Scientist: The starting design is an antibody Fv against an ArsR/SmtB family transcription factor from Fructobacillus.

Target: MDKVTRAELVQLFKILASEKRLAILDKLSNRAYTVNELGEELQIEQSVLSHQLRRLRDEQVVQIEKTGRQVHYMLKDEHLSDLLDSAMDHGKHVTRQPI

Starting design: VH: DVQLQESGPSLVKPSQTLSLTCSVTGDSGTSEFWSWIRKFPGNRLEYMGYVWNDGSTAYNPSLKSRISITRDTSKNQYYLDLNSVTTEDTATYYCANSNGDYWGQGTLVTVSA VL: DIVLTQSPATLSVTPGNSVSLSCRASQSVSIFLHWYQQKSHESPRLLIKYATTLSSGIPSRFRGRGRGTRFRLSINSVETEDFGMYFCQQFYTEHYTFGGGTKLEIK

Backbone model:
Amino acid sequence: MDKVTRAELVQLFKILASEKRLAILDKLSNRAYTVNELGEELQIEQSVLSHQLRRLRDEQVVQIEKTGRQVHYMLKDEHLSDLLDSAMDHGKHVTRQPI
Amino acid sequence: DVQLQESGPSLVKPSQTLSLTCSVTGDSGTSEFWSWIRKFPGNRLEYMGYVWNDGSTAYNPSLKSRISITRDTSKNQYYLDLNSVTTEDTATYYCANSNGDYWGQGTLVTVSA
Amino acid sequence: DIVLTQSPATLSVTPGNSVSLSCRASQSVSIFLHWYQQKSHESPRLLIKYATTLSSGIPSRFRGRGRGTRFRLSINSVETEDFGMYFCQQFYTEHYTFGGGTKLEIK
């Protein structure tokens, strides 16, 4: 792994290291959402949620697409979707195993 | 969960205005707008238009001269007015939420002399 | 207007067999397409949202796929409760439109 790729991965994992951002990304791994939908399903106040979504967009983890006046948020690409699916599957295995 | 129910006349004469009410109960949650859709004899669906929570509207261009969709937030109701009806407006009329998750039962409106 | 063309208009199938329904858009609608089922005397039921996502409570034998102008709804091992009308609907523009529908009927 070259130095540039390693630096980009470190930045990616720093962005992902947040309970709120992981909850948002879990929803987006399933489909596109509007801010209102995410706020209602995650019980996050819309101004807080908008700030988190802006961070994710600025770091190219999510993207938007508009339909008329609605703005839909989605994962940037399928590589991120695959990564998140694998990480969540691993997390489920850890939490389901008795200690 | 949200529940929707259409109400209004089942028979309207040509040239009159068709007026329907959609009553909304329960938690409207993520709904951003409220829609009117109709199904013609022969199983063709037409999206007529919708009203956003702020009262602004979007209408099917083919109906734009005849349609009005409005809301009363104090009653949790929204309304369809369709002017100058003809027999071609005979259909089952539905109201629905923005995501399409919840629909009313539908109400058959016949336009006949 | 974005025209949605569904084919076939009618599809006859024996329960237990699998089917695939087509929806073609006159221009790209990206992923902004829903599939509805409507049985006789019932309101439409949302099956698939955003082209591929199963709506809550919809059996996994239903699968949506496609993006842009070509979309398909697949039903693996058709059951007797699946017979009825199927519609695609785009919400890419503010003027939402439905396809003409596919009638799924028993062979």

Residues are numbered sequentially along each chain. How does the antibody sit?

Colleague: All the structures and effects here are computed predictions, assessed at the interface rather than measured. Heavy CDR-H1 meets a target helix, with Thr30 against Glu37 and Glu40, and Glu32 against Asn36. In CDR-H2, Trp52 lies on the target's Arg69 and Gln70, while Asp54 and Ser56 make polar contacts with Arg69.

The light chain covers the target's strands. Its Ser30 hydrogen-bonds to Glu65, Ile31 touches Met74, and Phe32 rests on Glu65, Thr67 and His72. Light Tyr50, Thr53 and framework Lys49 gather around the target's loop residue Arg31.

Scientist: What does light p.Tyr50Arg do?

Colleague: Predicted affinity is lower. Tyr50, in CDR-L2, lies against the target's Arg31, Ala32 and His72 and hydrogen-bonds to that histidine. The arginine candidate has no reliable pose, but losing the ring and adding positive charge near Arg31 are plausible costs.

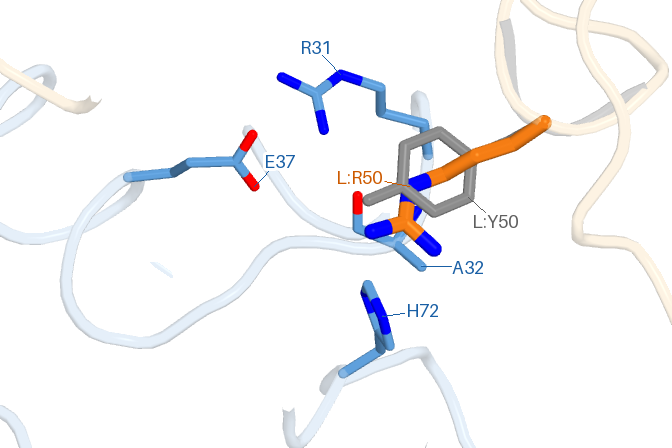
Light p.Tyr50Arg is overlaid on the earlier pose near Arg31, Ala32 and His72, with the old side chain gray, the new one orange and target residues blue. Dashes in these pictures mark polar contacts in a single prediction; the description keeps to bonds found in a majority of the models.

Scientist: And heavy p.Thr30His/p.Trp52Tyr?

Colleague: That pair comes out behind in the prediction. It alters both the threonine beside the target's Glu37 and Glu40 and the broad ring on Arg69 and Gln70. The new placement is uncertain, and neither mutation can be blamed individually.

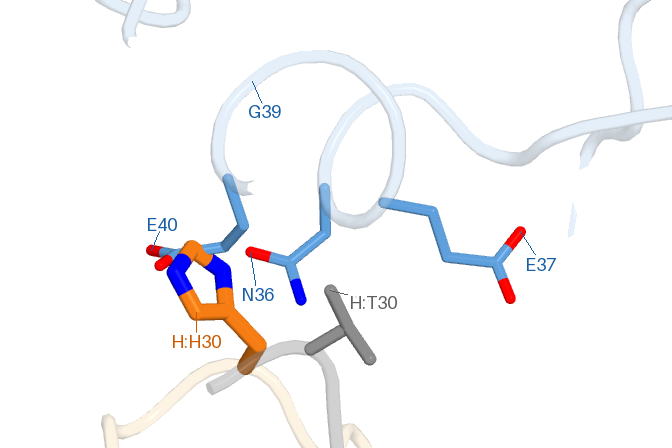
Heavy p.Thr30His is overlaid on the earlier pose near target Asn36, Glu37 and Glu40.

Scientist: What about light p.Tyr92Ile, in CDR-L3?

Colleague: The calculation favors it, and it becomes the baseline. Tyrosine only grazes the target's Glu65, Thr67 and Gly68, and isoleucine just brushes Lys66, Thr67 and Gly68. Such faint contacts don't explain the gain.

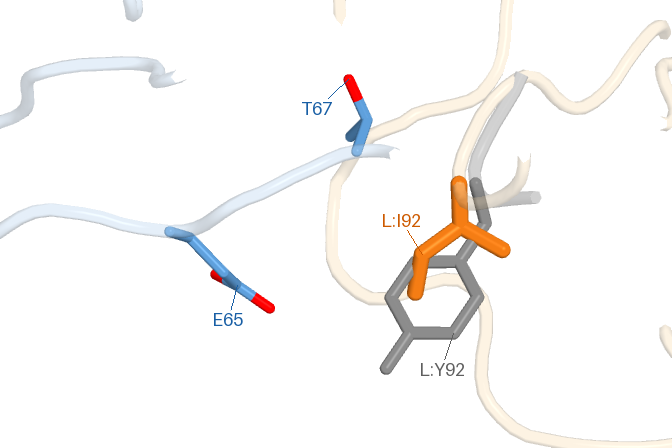
Light p.Tyr92Ile is shown with target Glu65 and Thr67.

Scientist: How does heavy p.Phe33Tyr with light p.Thr93Ser fare?

Colleague: It is predicted to weaken binding, so the baseline stays. Heavy Phe33 in CDR-H1 only skims the target's Gln70, as light Thr93 in CDR-L3 does Gly68. With no dependable pose for this candidate, the cause is unclear.

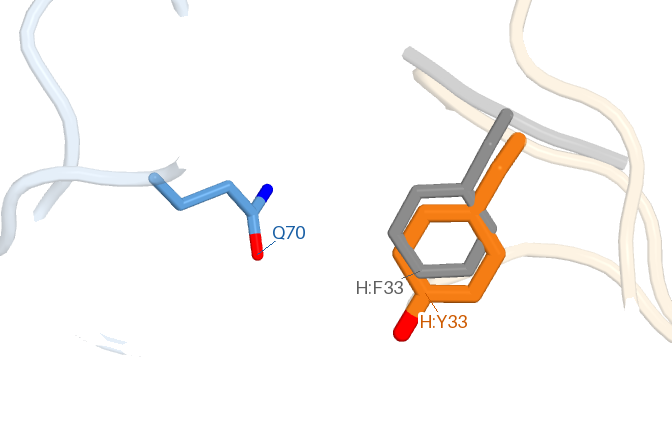
Heavy p.Phe33Tyr is shown with target Gln70.

Scientist: Suppose the mutation is light p.Tyr50Glu.

Colleague: Predicted affinity is much lower. An acid might seem a good partner for the target's Arg31, but the model cannot place this candidate with confidence. Glutamate probably cannot replace the flat surface that tyrosine presents to Arg31, Ala32 and His72.

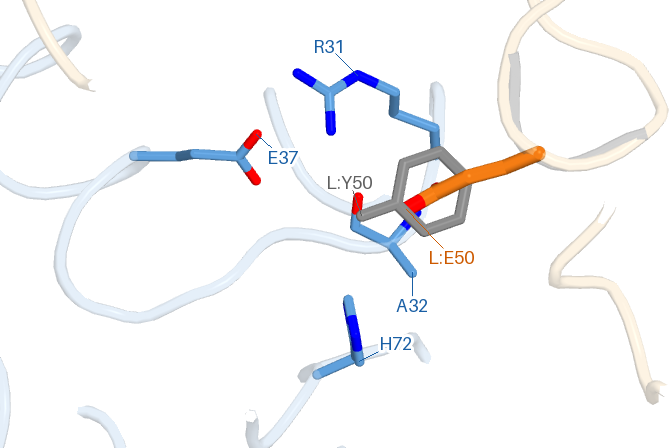
Light p.Tyr50Glu is overlaid on the earlier pose near target Arg31, Ala32 and His72.

Scientist: And light p.Tyr50Arg, now with light Ile92 in place?

Colleague: It comes out far behind in the prediction, again without a trustworthy pose. Since both charges fare poorly, the likelier common cause is losing tyrosine's packing and its hydrogen bond to the target's His72.

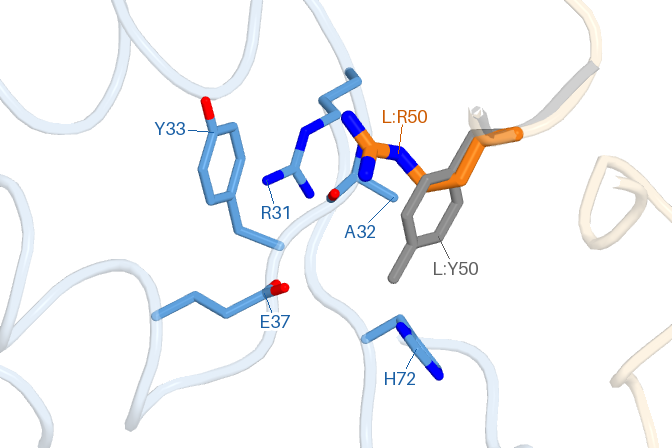
Light p.Tyr50Arg is overlaid on the baseline pose near target Arg31, Ala32, Tyr33 and His72.

Scientist: What happens with light p.Ser30Ala, in CDR-L1?

Colleague: The calculation strongly disfavors it. Alanine lacks the hydroxyl that bonds to Glu65 on the target's strand. No clear pose emerges, but so large an effect from so small a change suggests that this bond matters.

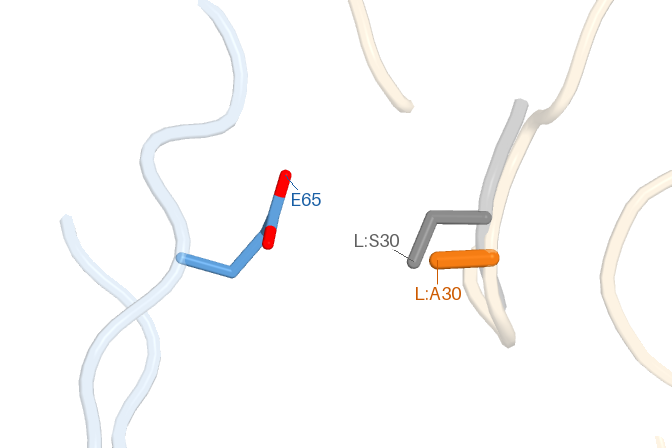
Light p.Ser30Ala is shown with target Glu65.

Scientist: And light p.Glu94Val?

Colleague: That is predicted to weaken binding greatly. In the baseline, this CDR-L3 glutamate rests on the target's Gly68, hydrogen-bonds to the Arg69 backbone and forms a salt bridge with its side chain. Valine's side chain can make neither polar interaction, which may explain the loss, though its pose is unresolved.

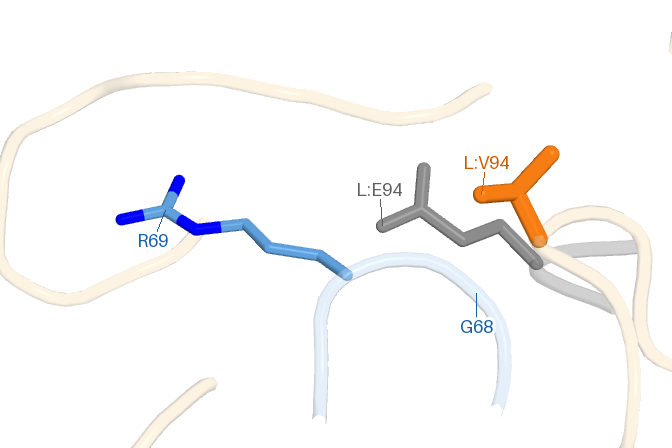
Light p.Glu94Val is shown with target Gly68 and Arg69.

Scientist: Where does heavy p.Thr30Tyr/p.Trp52Ala land?

Colleague: Far behind in the prediction, and without a credible pose. Alanine removes the ring lying on the target's Arg69 and Gln70, while tyrosine adds bulk beside Glu37 and Glu40. I suspect the missing ring, but the paired mutations cannot establish that.

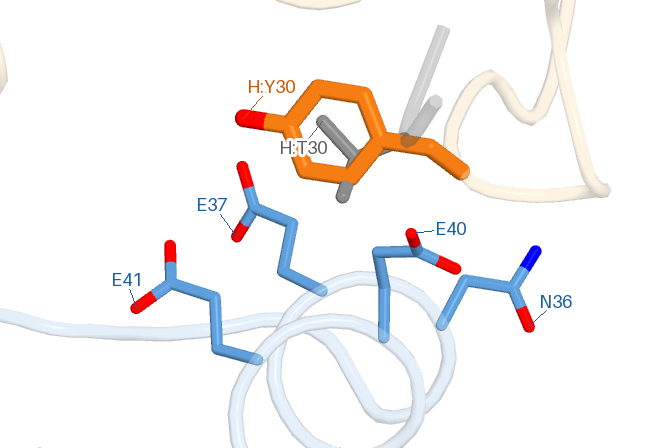
Heavy p.Thr30Tyr is shown with target Asn36, Glu37, Glu40 and Glu41.

Scientist: What does light p.Ile31Val do, in CDR-L1?

Colleague: Predicted affinity is much higher, and this is the new baseline. Isoleucine touches the target's Met74, whereas the shorter valine keeps no consistent contact. Elsewhere, light Ile92 gains a backbone-to-backbone hydrogen bond with the target's Gly68, and heavy Glu32 loses its bond to Thr34. Trimming the side chain may let the antibody settle differently against the Gly68 loop.

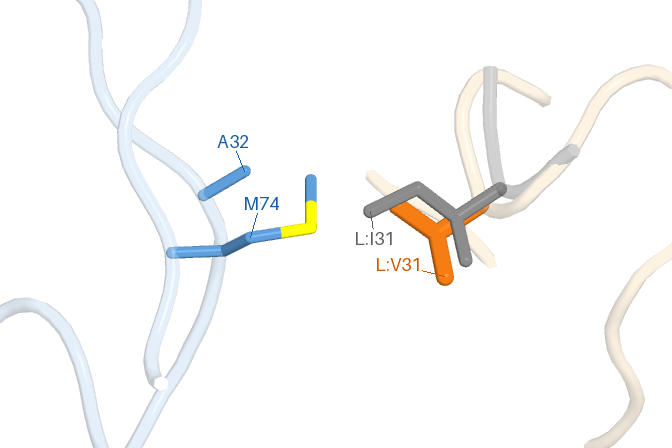
Light p.Ile31Val is shown with target Ala32 and Met74.

Scientist: How about light p.Ser30Lys/p.Tyr50Phe?

Colleague: The pair is heavily disfavored by the calculation. Lysine trades serine's hydrogen bond for packing and a salt bridge with the target's Glu65. Phenylalanine still lies on Arg31, Ala32 and His72 but lacks the hydroxyl that bonds to His72. Heavy Glu32 also loses contact with the target's Asn36. Either mutation could be responsible, and the new salt bridge does not rescue the candidate.

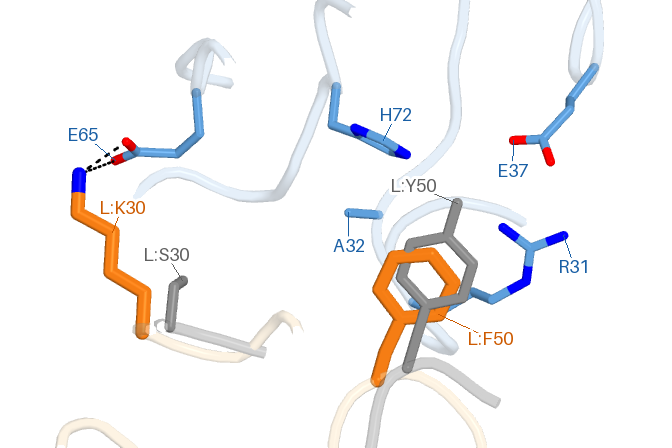
Light p.Ser30Lys/p.Tyr50Phe is shown with target Arg31, Ala32, Glu65 and His72.

Scientist: And light p.Ser30Arg alone?

Colleague: Predicted affinity is far lower. Arginine could in principle pair with the target's Glu65, but no convincing pose appears. Taken with alanine and lysine, this suggests the position suits a short hydrogen-bond donor better than a long positive side chain.

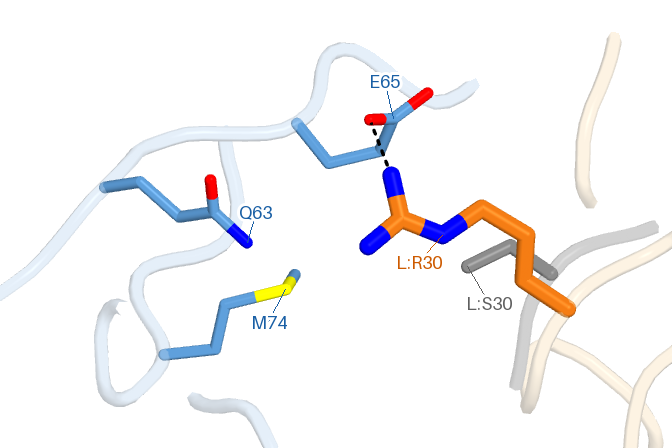
Light p.Ser30Arg is shown with target Gln63, Glu65 and Met74.

Scientist: What comes of heavy p.Phe33Tyr/p.Ser56Tyr?

Colleague: It is predicted to strengthen binding, and both mutations join the baseline. Tyr33 still only skims the target's Gln70. Tyr56 replaces serine's hydrogen bond to Arg69 with packing, plausibly because an aromatic face suits arginine's flat, charged end.

Heavy Asp54 regains a salt bridge with Arg69 that the previous baseline lacks. Meanwhile, heavy Thr57 loses its backbone bond to Arg69, and light Glu94 loses its Gly68 contact and its bond to the Arg69 backbone. The contacts around this loop rearrange, and neither tyrosine earns the credit alone.

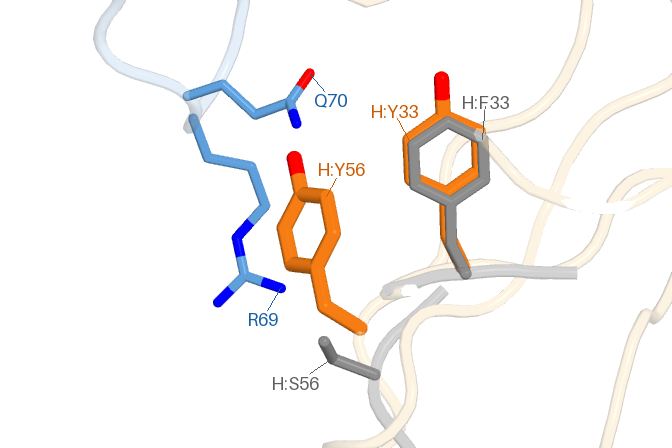
Heavy p.Phe33Tyr/p.Ser56Tyr is shown with target Arg69 and Gln70.

Scientist: And heavy p.Thr30Arg with light p.Thr53Ala?

Colleague: This candidate comes out ahead in the prediction and becomes the baseline. Heavy Arg30 keeps threonine's contact with the target's Glu40 and adds a salt bridge. Light Ala53, in CDR-L2, touches Arg31 as threonine does. Charge pairing with the acidic helix is a reasonable explanation, though the two effects aren't separated.

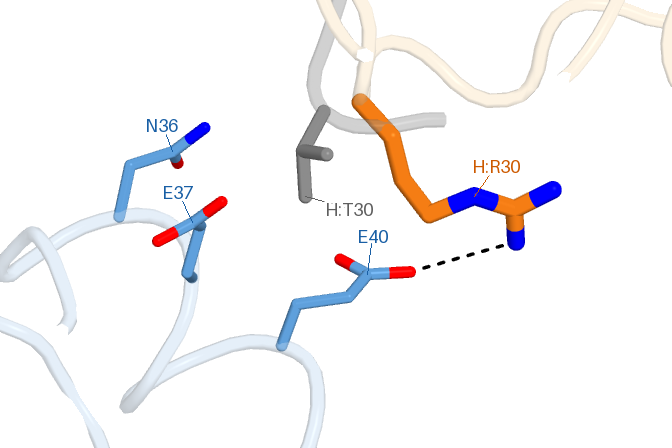
Heavy p.Thr30Arg is shown with target Asn36, Glu37 and Glu40.

Scientist: What about heavy p.Glu32Tyr/p.Asp54Glu?

Colleague: The calculation disfavors it, so neither is kept. Glu32 hydrogen-bonds to the target's Gln70 in this baseline, whereas tyrosine rests against Asn36 instead. Glu54 preserves the salt bridge to Arg69. The lost hydrogen bond may be the cost, but the longer acid could also fit less well.

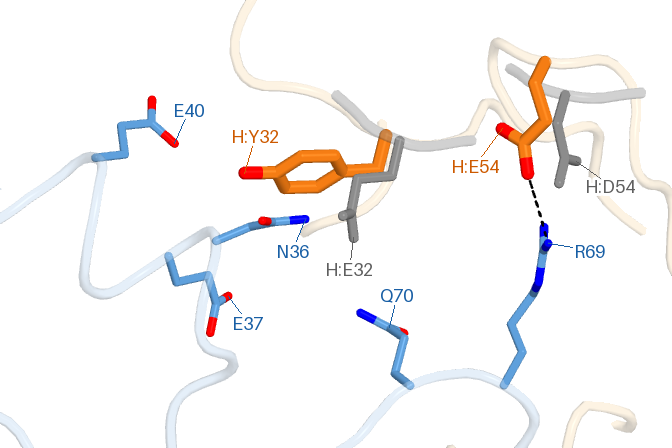
Heavy p.Glu32Tyr/p.Asp54Glu is shown with target Asn36, Arg69 and Gln70.

Scientist: Which design is best overall?

Colleague: The one carrying heavy p.Thr30Arg/p.Phe33Tyr/p.Ser56Tyr and light p.Ile31Val/p.Thr53Ala/p.Tyr92Ile. Its predicted affinity is far higher than the starting design's, and its interface is modelled with confidence.

Final design: VH: DVQLQESGPSLVKPSQTLSLTCSVTGDSGRSEYWSWIRKFPGNRLEYMGYVWNDGYTAYNPSLKSRISITRDTSKNQYYLDLNSVTTEDTATYYCANSNGDYWGQGTLVTVSA VL: DIVLTQSPATLSVTPGNSVSLSCRASQSVSVFLHWYQQKSHESPRLLIKYATALSSGIPSRFRGRGRGTRFRLSINSVETEDFGMYFCQQFITEHYTFGGGTKLEIK

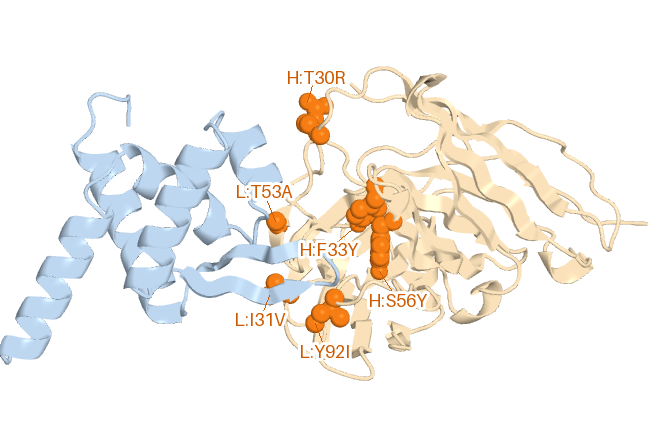
The final complex shows the target in pale blue, the binder in pale orange and side chains that differ from the start as orange spheres.

Scientist: So what does this target want from a binder?

Colleague: The predictions favor aromatic packing with well-placed polar partners. On the light chain, that means Tyr50 against the target's Arg31, Ala32 and His72, small polar Ser30 at Glu65, and Phe32, never varied here, across the strands. Valine is preferred to isoleucine at light 31.

On the heavy chain, the favored arrangement surrounds the target's Arg69 with the rings of Trp52 and Tyr56 and the acid of Asp54. Glu32 bonds to Gln70, and positive Arg30 pairs with Glu40. The evidence for these heavy positions comes from paired mutations, so it is less specific.

The predictions argue against charged replacements at light 50, alanine or long basic side chains at light 30, valine in place of light Glu94 and, more tentatively, smaller residues at heavy 52. An opposite charge nearby is not enough reason to give up a ring or hydrogen bond that already fits.